Student: The target is an RNA polymerase sigma factor 70 region 4 type 2 domain-containing protein from an Oscillospiraceae bacterium.

Target sequence: MKHNIDLPNSEIERRINEQIHSERNRRILKMRLVDGMTYERIAEAVEMSPRYIRSLIRKLSNILNIA

Starting antibody Fv, numbered sequentially along each chain: VH: QVQLQQSGPELVRPGASVKMSCKASGYTFTDYIIHWVKQRPGQALEWIGMINPGYDYRTLNQKFRGKATLNVDKSSNTAYMQLSSLTSEDSAVYYCARARRVSFYWGQGTTLTVSS VL: DIQMTQSPASLSASVGETVTITCRASENIDNYLTWYQQKQGKSPQLLVYNAANLGEGVPSRFSGSGSGTQFSLKINSLQPEDFGGYFCQHSFKDPQTFGGGTKLEVK

In silico complex, binder last:
Amino acid sequence: MKHNIDLPNSEIERRINEQIHSERNRRILKMRLVDGMTYERIAEAVEMSPRYIRSLIRKLSNILNIA
Amino acid sequence: QVQLQQSGPELVRPGASVKMSCKASGYTFTDYIIHWVKQRPGQALEWIGMINPGYDYRTLNQKFRGKATLNVDKSSNTAYMQLSSLTSEDSAVYYCARARRVSFYWGQGTTLTVSS
Amino acid sequence: DIQMTQSPASLSASVGETVTITCRASENIDNYLTWYQQKQGKSPQLLVYNAANLGEGVPSRFSGSGSGTQFSLKINSLQPEDFGGYFCQHSFKDPQTFGGGTKLEVK
């Protein structure tokens, strides 16, 4: 099993595409987990609060087993 | 085995520019992010910025805007950092690191000395 | 920017002792706190990530704890190879920032 805190871009993207069905949530996750954008920049781009974005990403990252 | 090999030490004059390199091996270069970090003796380390070679994404610490420029060459698996308008405050060891939020692999560092 | 205040700046201890190093963040960083070890003249090496998770191959005498704004690194039963530099880093938001470091010296 690959180390869940040091996964390659390709594996993270694979897990998102396979397990996350909401296109909005896929976009948010890729911005954070693949591109490396900050919560604040993501929140601005999708017009949501940074607090909500951080909570959402934490929840979905746990589901994907991505630290 | 993952390795980040940095370019050798640099001795330069104030006002000049320098370009240092970080050659990656042992993994798919476009699958991970490269961070750059500055270390001066007696001071905390400073995060300069990051570049994601897989997605043409980069960001800099605001303190280094106008000072540092980050680039990659995917054909040679090499990340570059250019520092401009050098002053004695730029004398430091500079590291590249392969990381997401956590830096598991670090280069050996490039020592920059800015001296008249 | 989030300020990371690390203490002590230096610490003398003997082999076999237990020591604790602390980092305080100026605002909440959840558990996005990493500890590194850095020997003189060498690049940093990962010890603890997510505040409490040991890096691969890190001896169990190292442990991290804390969340929010207060964090600690504990080294039980110091070994000769444990002397050197230690620092924390947050990865909660940009810019990432580092603690000022702790030099752990043999008494």

Tutor: All structures and binding effects here are computed predictions that only experiments could confirm.

Student: What does heavy R101F do?

Tutor: Predicted binding is about unchanged. Heavy Arg101 in CDR-H3 hydrogen-bonds to the backbone of target Ala67, whereas phenylalanine rests against target Arg32, Gly36 and Met37. The trade seems even, so the starting design remains the parent sequence.

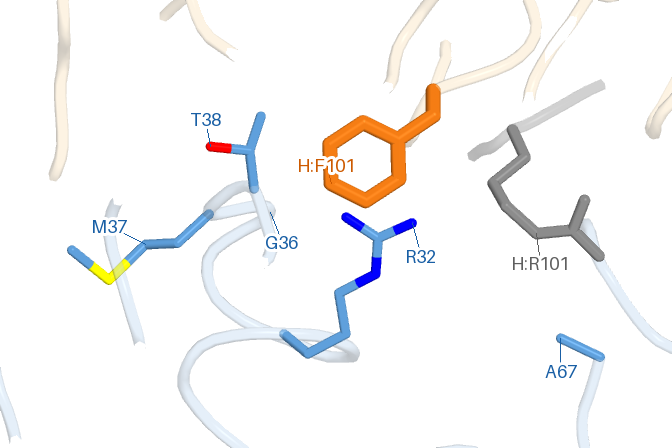
Heavy R101F near target Arg32, Gly36, Met37 and Ala67, with the old side chain gray, the new one orange and target residues blue. Throughout, dashed lines are the polar contacts of just the one model drawn; the discussion ignores those that don't recur across predictions.

Student: And light F92Y, in CDR-L3?

Tutor: It scores level with the parent sequence and is not kept. Either ring lies against target Arg54, and the added hydroxyl finds no target partner. Light Asp30 loses its salt bridge to that arginine without evident cost.

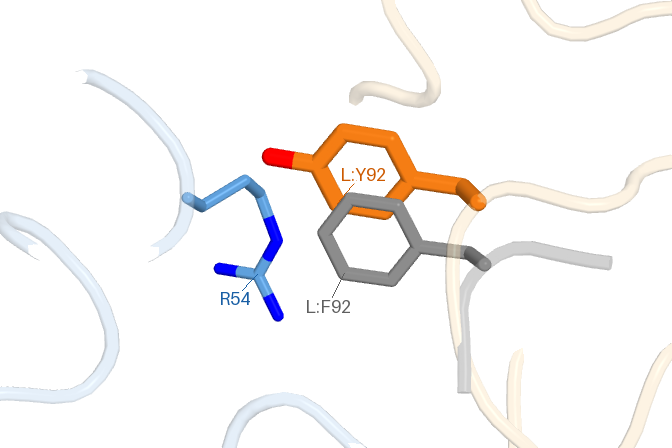
Light F92Y beside target Arg54.

Student: What about heavy Y32K?

Tutor: Predicted affinity falls sharply. Heavy Tyr32 in CDR-H1 lies along target Asp6, Leu7 and Pro8 and hydrogen-bonds to the Asp6 backbone. The variant has no reliable placement, but a flexible, charged lysine probably cannot replace that flat surface.

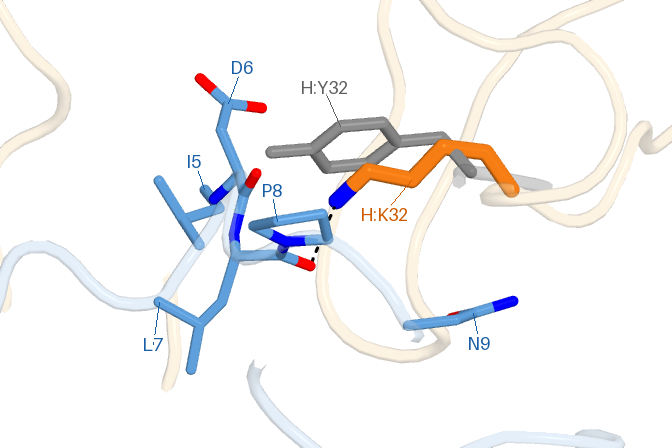
Heavy Y32K beside target Asp6, Leu7 and Pro8.

Student: How does heavy R98F fare?

Tutor: It is expected to hurt badly. Heavy Arg98 in CDR-H3 forms a salt bridge with target Asp6. With phenylalanine the binding mode is uncertain, plausibly because that acid loses its positive partner.

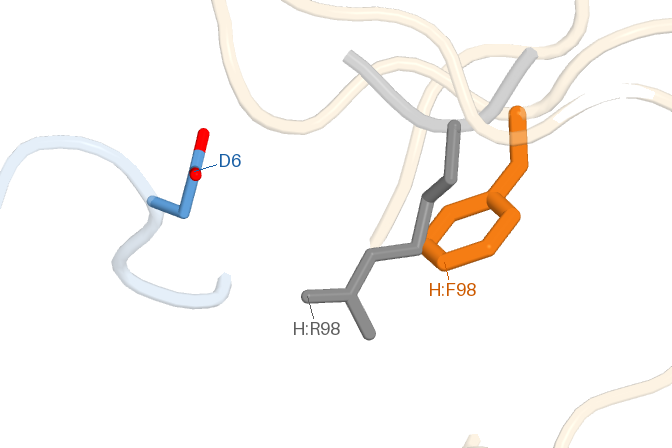
Heavy R98F beside target Asp6.

Student: Suppose we combine heavy N52W + heavy R100Y + light Y49V?

Tutor: That scores far below the parent sequence, with no convincing complex. Originally, heavy Asn52 hydrogen-bonds to target Asn9 and the Val34 backbone. Heavy Arg100 bonds to target Asn9 and the Leu7 backbone and leans on Ile12, while light framework Tyr49 covers target Ile5. No single substitution can be blamed from this variant.

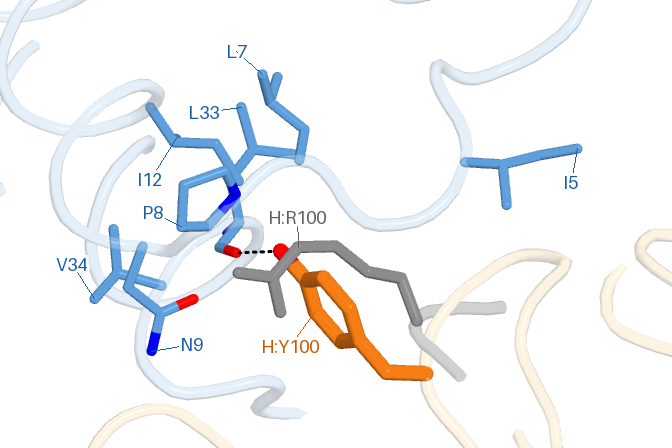
Heavy R100Y among target Leu7, Asn9, Ile12 and Val34.

Student: What happens with light Y32F?

Tutor: Predicted affinity holds roughly steady, and the parent sequence stays. Light Tyr32 in CDR-L1 both touches and hydrogen-bonds to target Tyr39, which phenylalanine only grazes. That contact therefore appears dispensable.

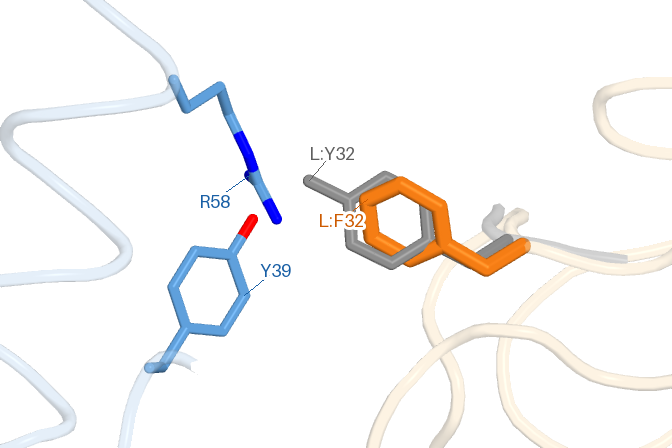
Light Y32F near target Tyr39 and Arg58.

Student: And heavy Y32I?

Tutor: Predicted binding is greatly reduced, and the antibody cannot be placed with confidence. Isoleucine is hydrophobic but lacks the ring and hydroxyl that meet target Asp6 through Pro8. Together with lysine, it suggests that this loop prefers tyrosine's particular shape.

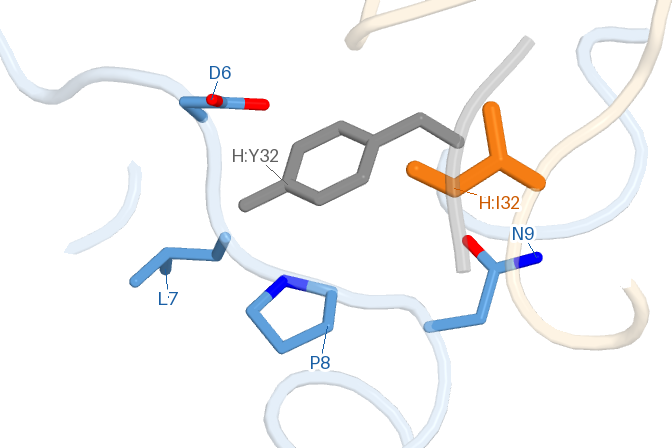
Heavy Y32I beside target Asp6, Leu7 and Pro8.

Student: What does heavy N52H do?

Tutor: It scores far lower and yields no dependable structure. Asparagine's compact amide links CDR-H2 to target Asn9 and the Val34 backbone. Histidine can hydrogen-bond too, but its ring may not fit that geometry.

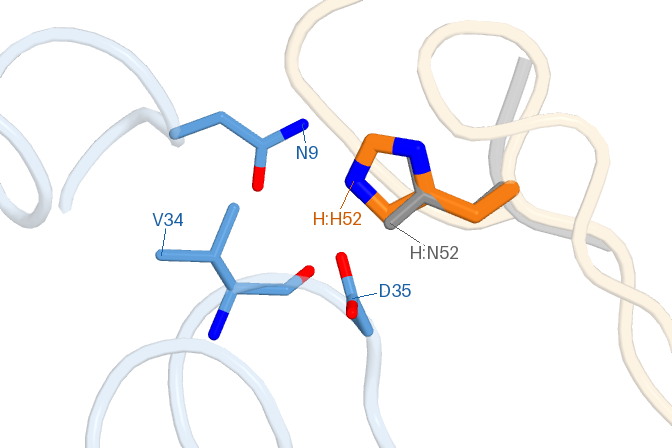
Heavy N52H overlaid on the earlier pose, near target Asn9, Val34 and Asp35.

Student: How about heavy D31T + heavy Y57L + heavy R101L?

Tutor: Predicted affinity falls. The replaced residues supply hydrogen bonds: heavy Asp31 to target Asn9 and Ser10, heavy Tyr57 to target Arg41, and heavy Arg101 to target Ala67. Leucine side chains cannot make such bonds, but the new arrangement is too uncertain to locate the cause.

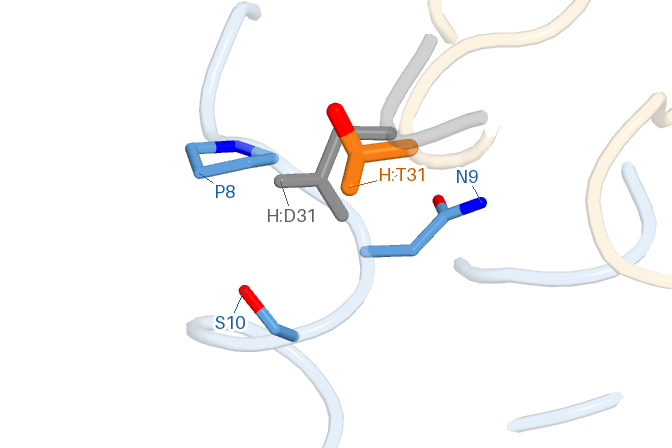
Heavy D31T beside target Pro8, Asn9 and Ser10.

Student: And heavy N52Y?

Tutor: This is expected to hurt severely, and no clear binding mode emerges. As with histidine, a ring seems a poor replacement for the small amide between target Asn9 and Val34.

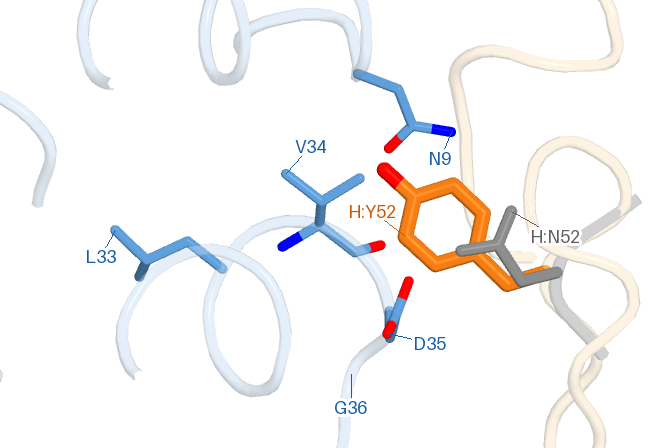
Heavy N52Y overlaid on the earlier pose, near target Asn9, Val34 and Asp35.

Student: What comes of heavy D31L + heavy Y32W + heavy Y55L?

Tutor: A large drop in predicted binding, with the new contacts unresolved. The substitutions remove polar groups from heavy Asp31, Tyr32 and Tyr55, which bond to target Ser10, Asp6 and Glu13 respectively. Those losses or tryptophan's bulk could be responsible.

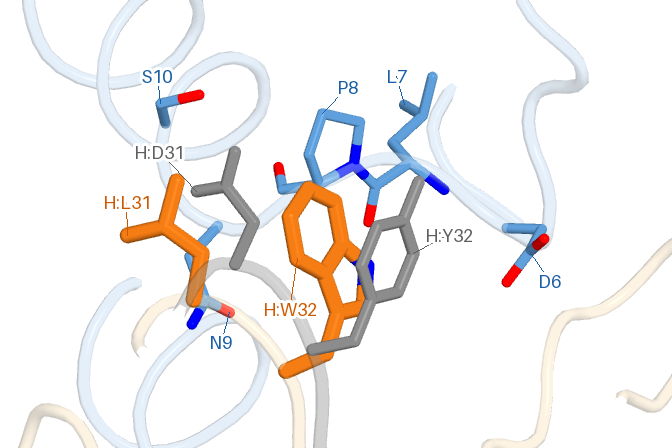
Heavy Y32W + heavy D31L overlaid on the earlier pose, along target Asp6 through Ser10.

Student: What about heavy D31E + heavy R101F + light N31D?

Tutor: Predicted binding is improved, and this becomes the parent sequence. Heavy Glu31 preserves hydrogen bonds to target Asn9 and Ser10 and adds packing against Ser10. Heavy Phe101 gives up the bond to target Ala67 and just brushes Leu33. Light Asn31 has no steady contact, but aspartate there takes over the salt bridge to target Arg58 from light Asp30. Since heavy R101F alone is neutral, the acidic substitutions may matter more, though neither is isolated.

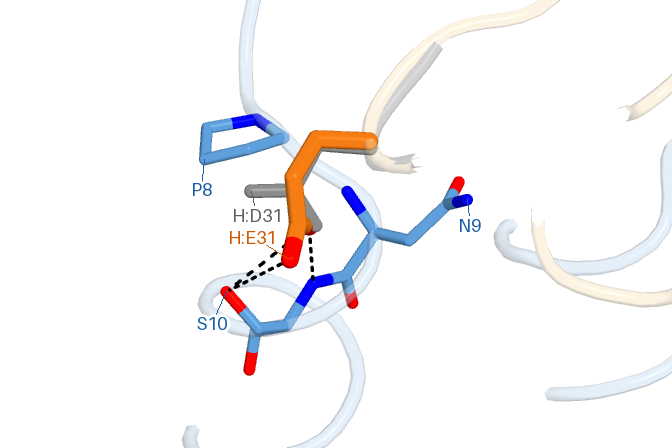
Heavy D31E beside target Pro8, Asn9 and Ser10.

Student: From there, what does heavy Y55K do?

Tutor: Predicted affinity rises, so the lysine is carried forward. Tyrosine at this CDR-H2 position hydrogen-bonds to target Glu13 and touches Asn9 and Val34. Lysine keeps the Val34 contact and forms a salt bridge with Glu13. Matching that charge likely outweighs the lost packing on Asn9.

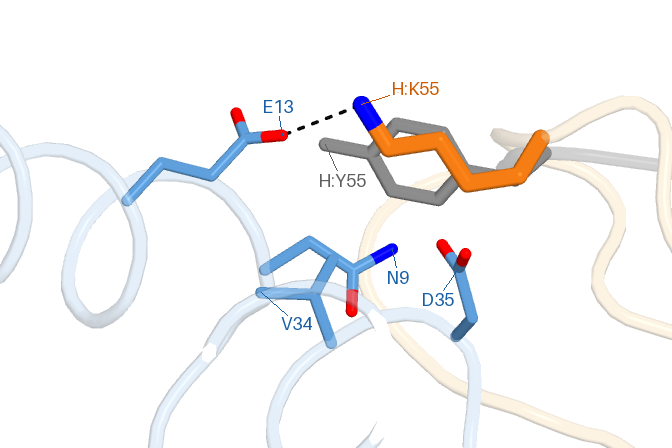
Heavy Y55K near target Asn9, Glu13 and Val34.

Student: And heavy N52A?

Tutor: It scores below the parent sequence. Alanine loses the hydrogen bond to the target Val34 backbone and scarcely reaches Asp35, and heavy Arg100 loses its own bond to Val34. With both smaller and larger replacements disfavored, the amide itself seems to matter.

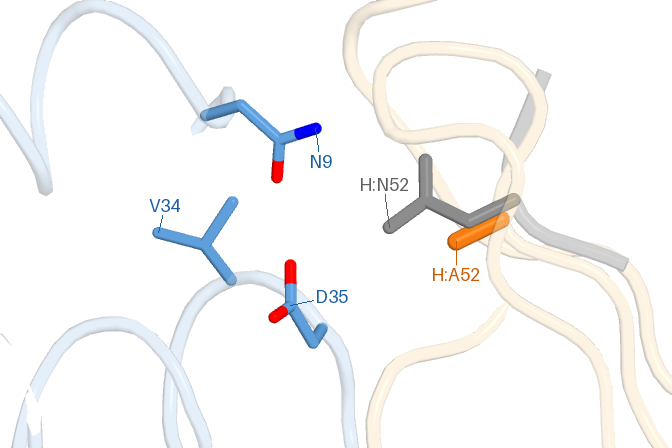
Heavy N52A near target Asn9, Val34 and Asp35.

Student: How does light F92D fare?

Tutor: It is expected to help and joins the parent sequence. Phenylalanine only rests against target Tyr39 and Arg54. Aspartate hydrogen-bonds to Tyr39, adds a salt bridge to Arg54 while staying against it, and bonds through its backbone to target Arg32. These polar gains apparently outweigh heavy Tyr32 losing contact with target Asp6.

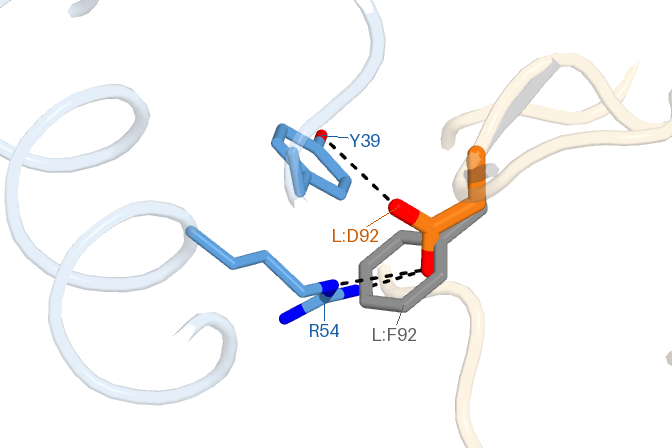
Light F92D near target Tyr39 and Arg54, with the old binder overlaid on the new pose.

Student: What about light D92Y?

Tutor: Predicted binding is reduced, so aspartate stays. Tyrosine still lies against target Arg54 and makes a backbone hydrogen bond to it, but the salt bridge and the bonds to target Tyr39 and Arg32 disappear. The two aromatics score alike earlier, which points to negative charge as the advantage.

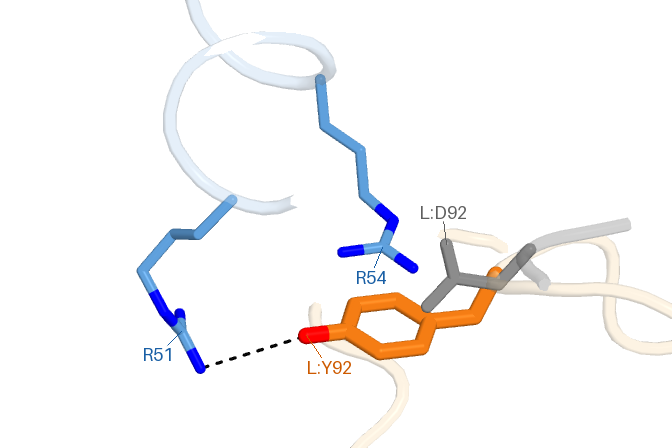
Light D92Y near target Arg51 and Arg54, with the old binder overlaid on the new pose.

Student: And heavy Y57F?

Tutor: Predicted affinity falls. Heavy Tyr57 in CDR-H2 spans target Gly36, Met37 and Arg41, whereas phenylalanine touches Asp35 in place of Arg41. The hydroxyl may provide the reach to that arginine. Light-chain contacts also rearrange, however, so the cause is not clear-cut.

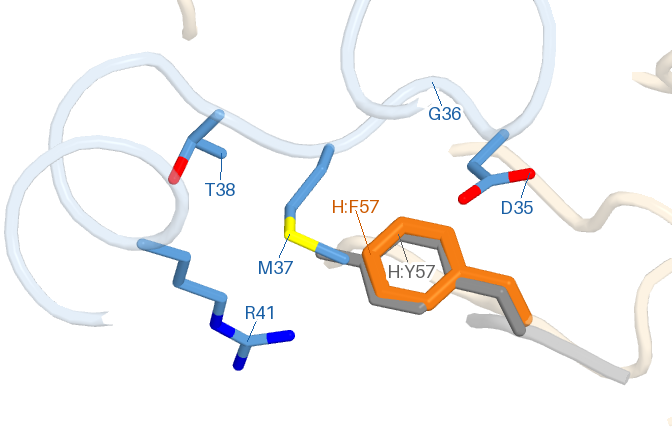
Heavy Y57F near target Asp35, Gly36, Met37 and Arg41.

Student: What does heavy E31T + heavy F104R + light Y49H do?

Tutor: It scores far below the parent sequence. Heavy Thr31 retains only a backbone bond to target Asn9, losing Pro8 and Ser10. Heavy Arg104 exchanges packing on target Ile5 and Asp6 for a salt bridge to Asp6, while light His49 keeps target Ile5 and adds His3. The gains seem not to repay the losses, though the substitutions cannot be judged separately.

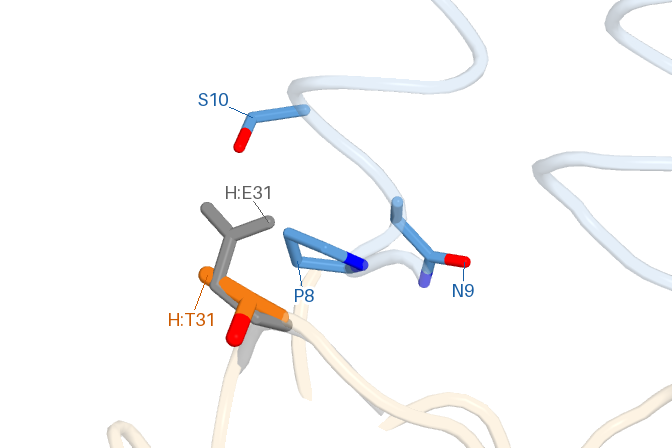
Heavy E31T beside target Pro8, Asn9 and Ser10.

Student: Which design is best overall?

Tutor: The one carrying heavy D31E + heavy Y55K + heavy R101F + light N31D + light F92D. Its predicted binding is far better than the starting design's, and its interface is modelled with confidence.

Final sequence: VH: QVQLQQSGPELVRPGASVKMSCKASGYTFTEYIIHWVKQRPGQALEWIGMINPGKDYRTLNQKFRGKATLNVDKSSNTAYMQLSSLTSEDSAVYYCARARFVSFYWGQGTTLTVSS VL: DIQMTQSPASLSASVGETVTITCRASENIDDYLTWYQQKQGKSPQLLVYNAANLGEGVPSRFSGSGSGTQFSLKINSLQPEDFGGYFCQHSDKDPQTFGGGTKLEVK

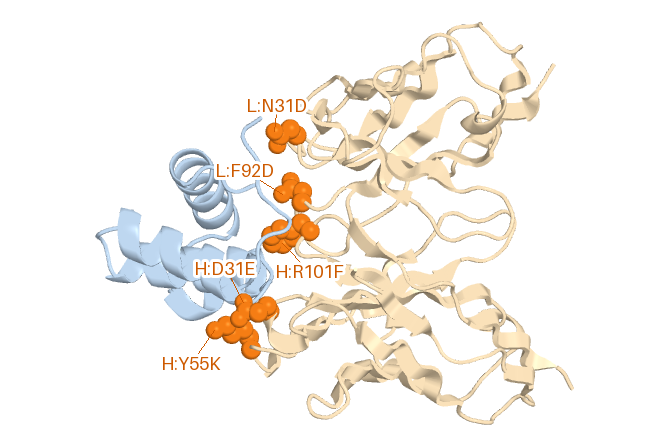
The whole final complex, with the target pale blue, the binder pale orange and side chains that differ from the start as orange spheres.

Student: So what does this target want from a binder?

Tutor: The predictions favor matched charges. Acidic light residues 30, 31 and 92 meet the target's helical Arg54 and Arg58, while basic heavy Lys55 and Arg98 meet target Glu13 and Asp6. Single substitutions support light Asp92, heavy Lys55 and heavy Arg98 most directly.

They also favor a close fit along target Ile5 through Ser10, with an acid at heavy 31 and tyrosine at heavy 32. Heavy Arg100 and Phe104 line this stretch too, although they, like heavy 31, change only in combinations. Near target Val34 through Arg41, the preferences are asparagine at heavy 52 and tyrosine at heavy 57. Heavy 101 and light 32 both tolerate phenylalanine.

The changes to avoid, by these predictions, are rings or alanine at heavy 52, lysine or isoleucine at heavy 32, removing the hydroxyl at heavy 57, and trading the salt bridges at heavy 98 or light 92 for aromatic bulk.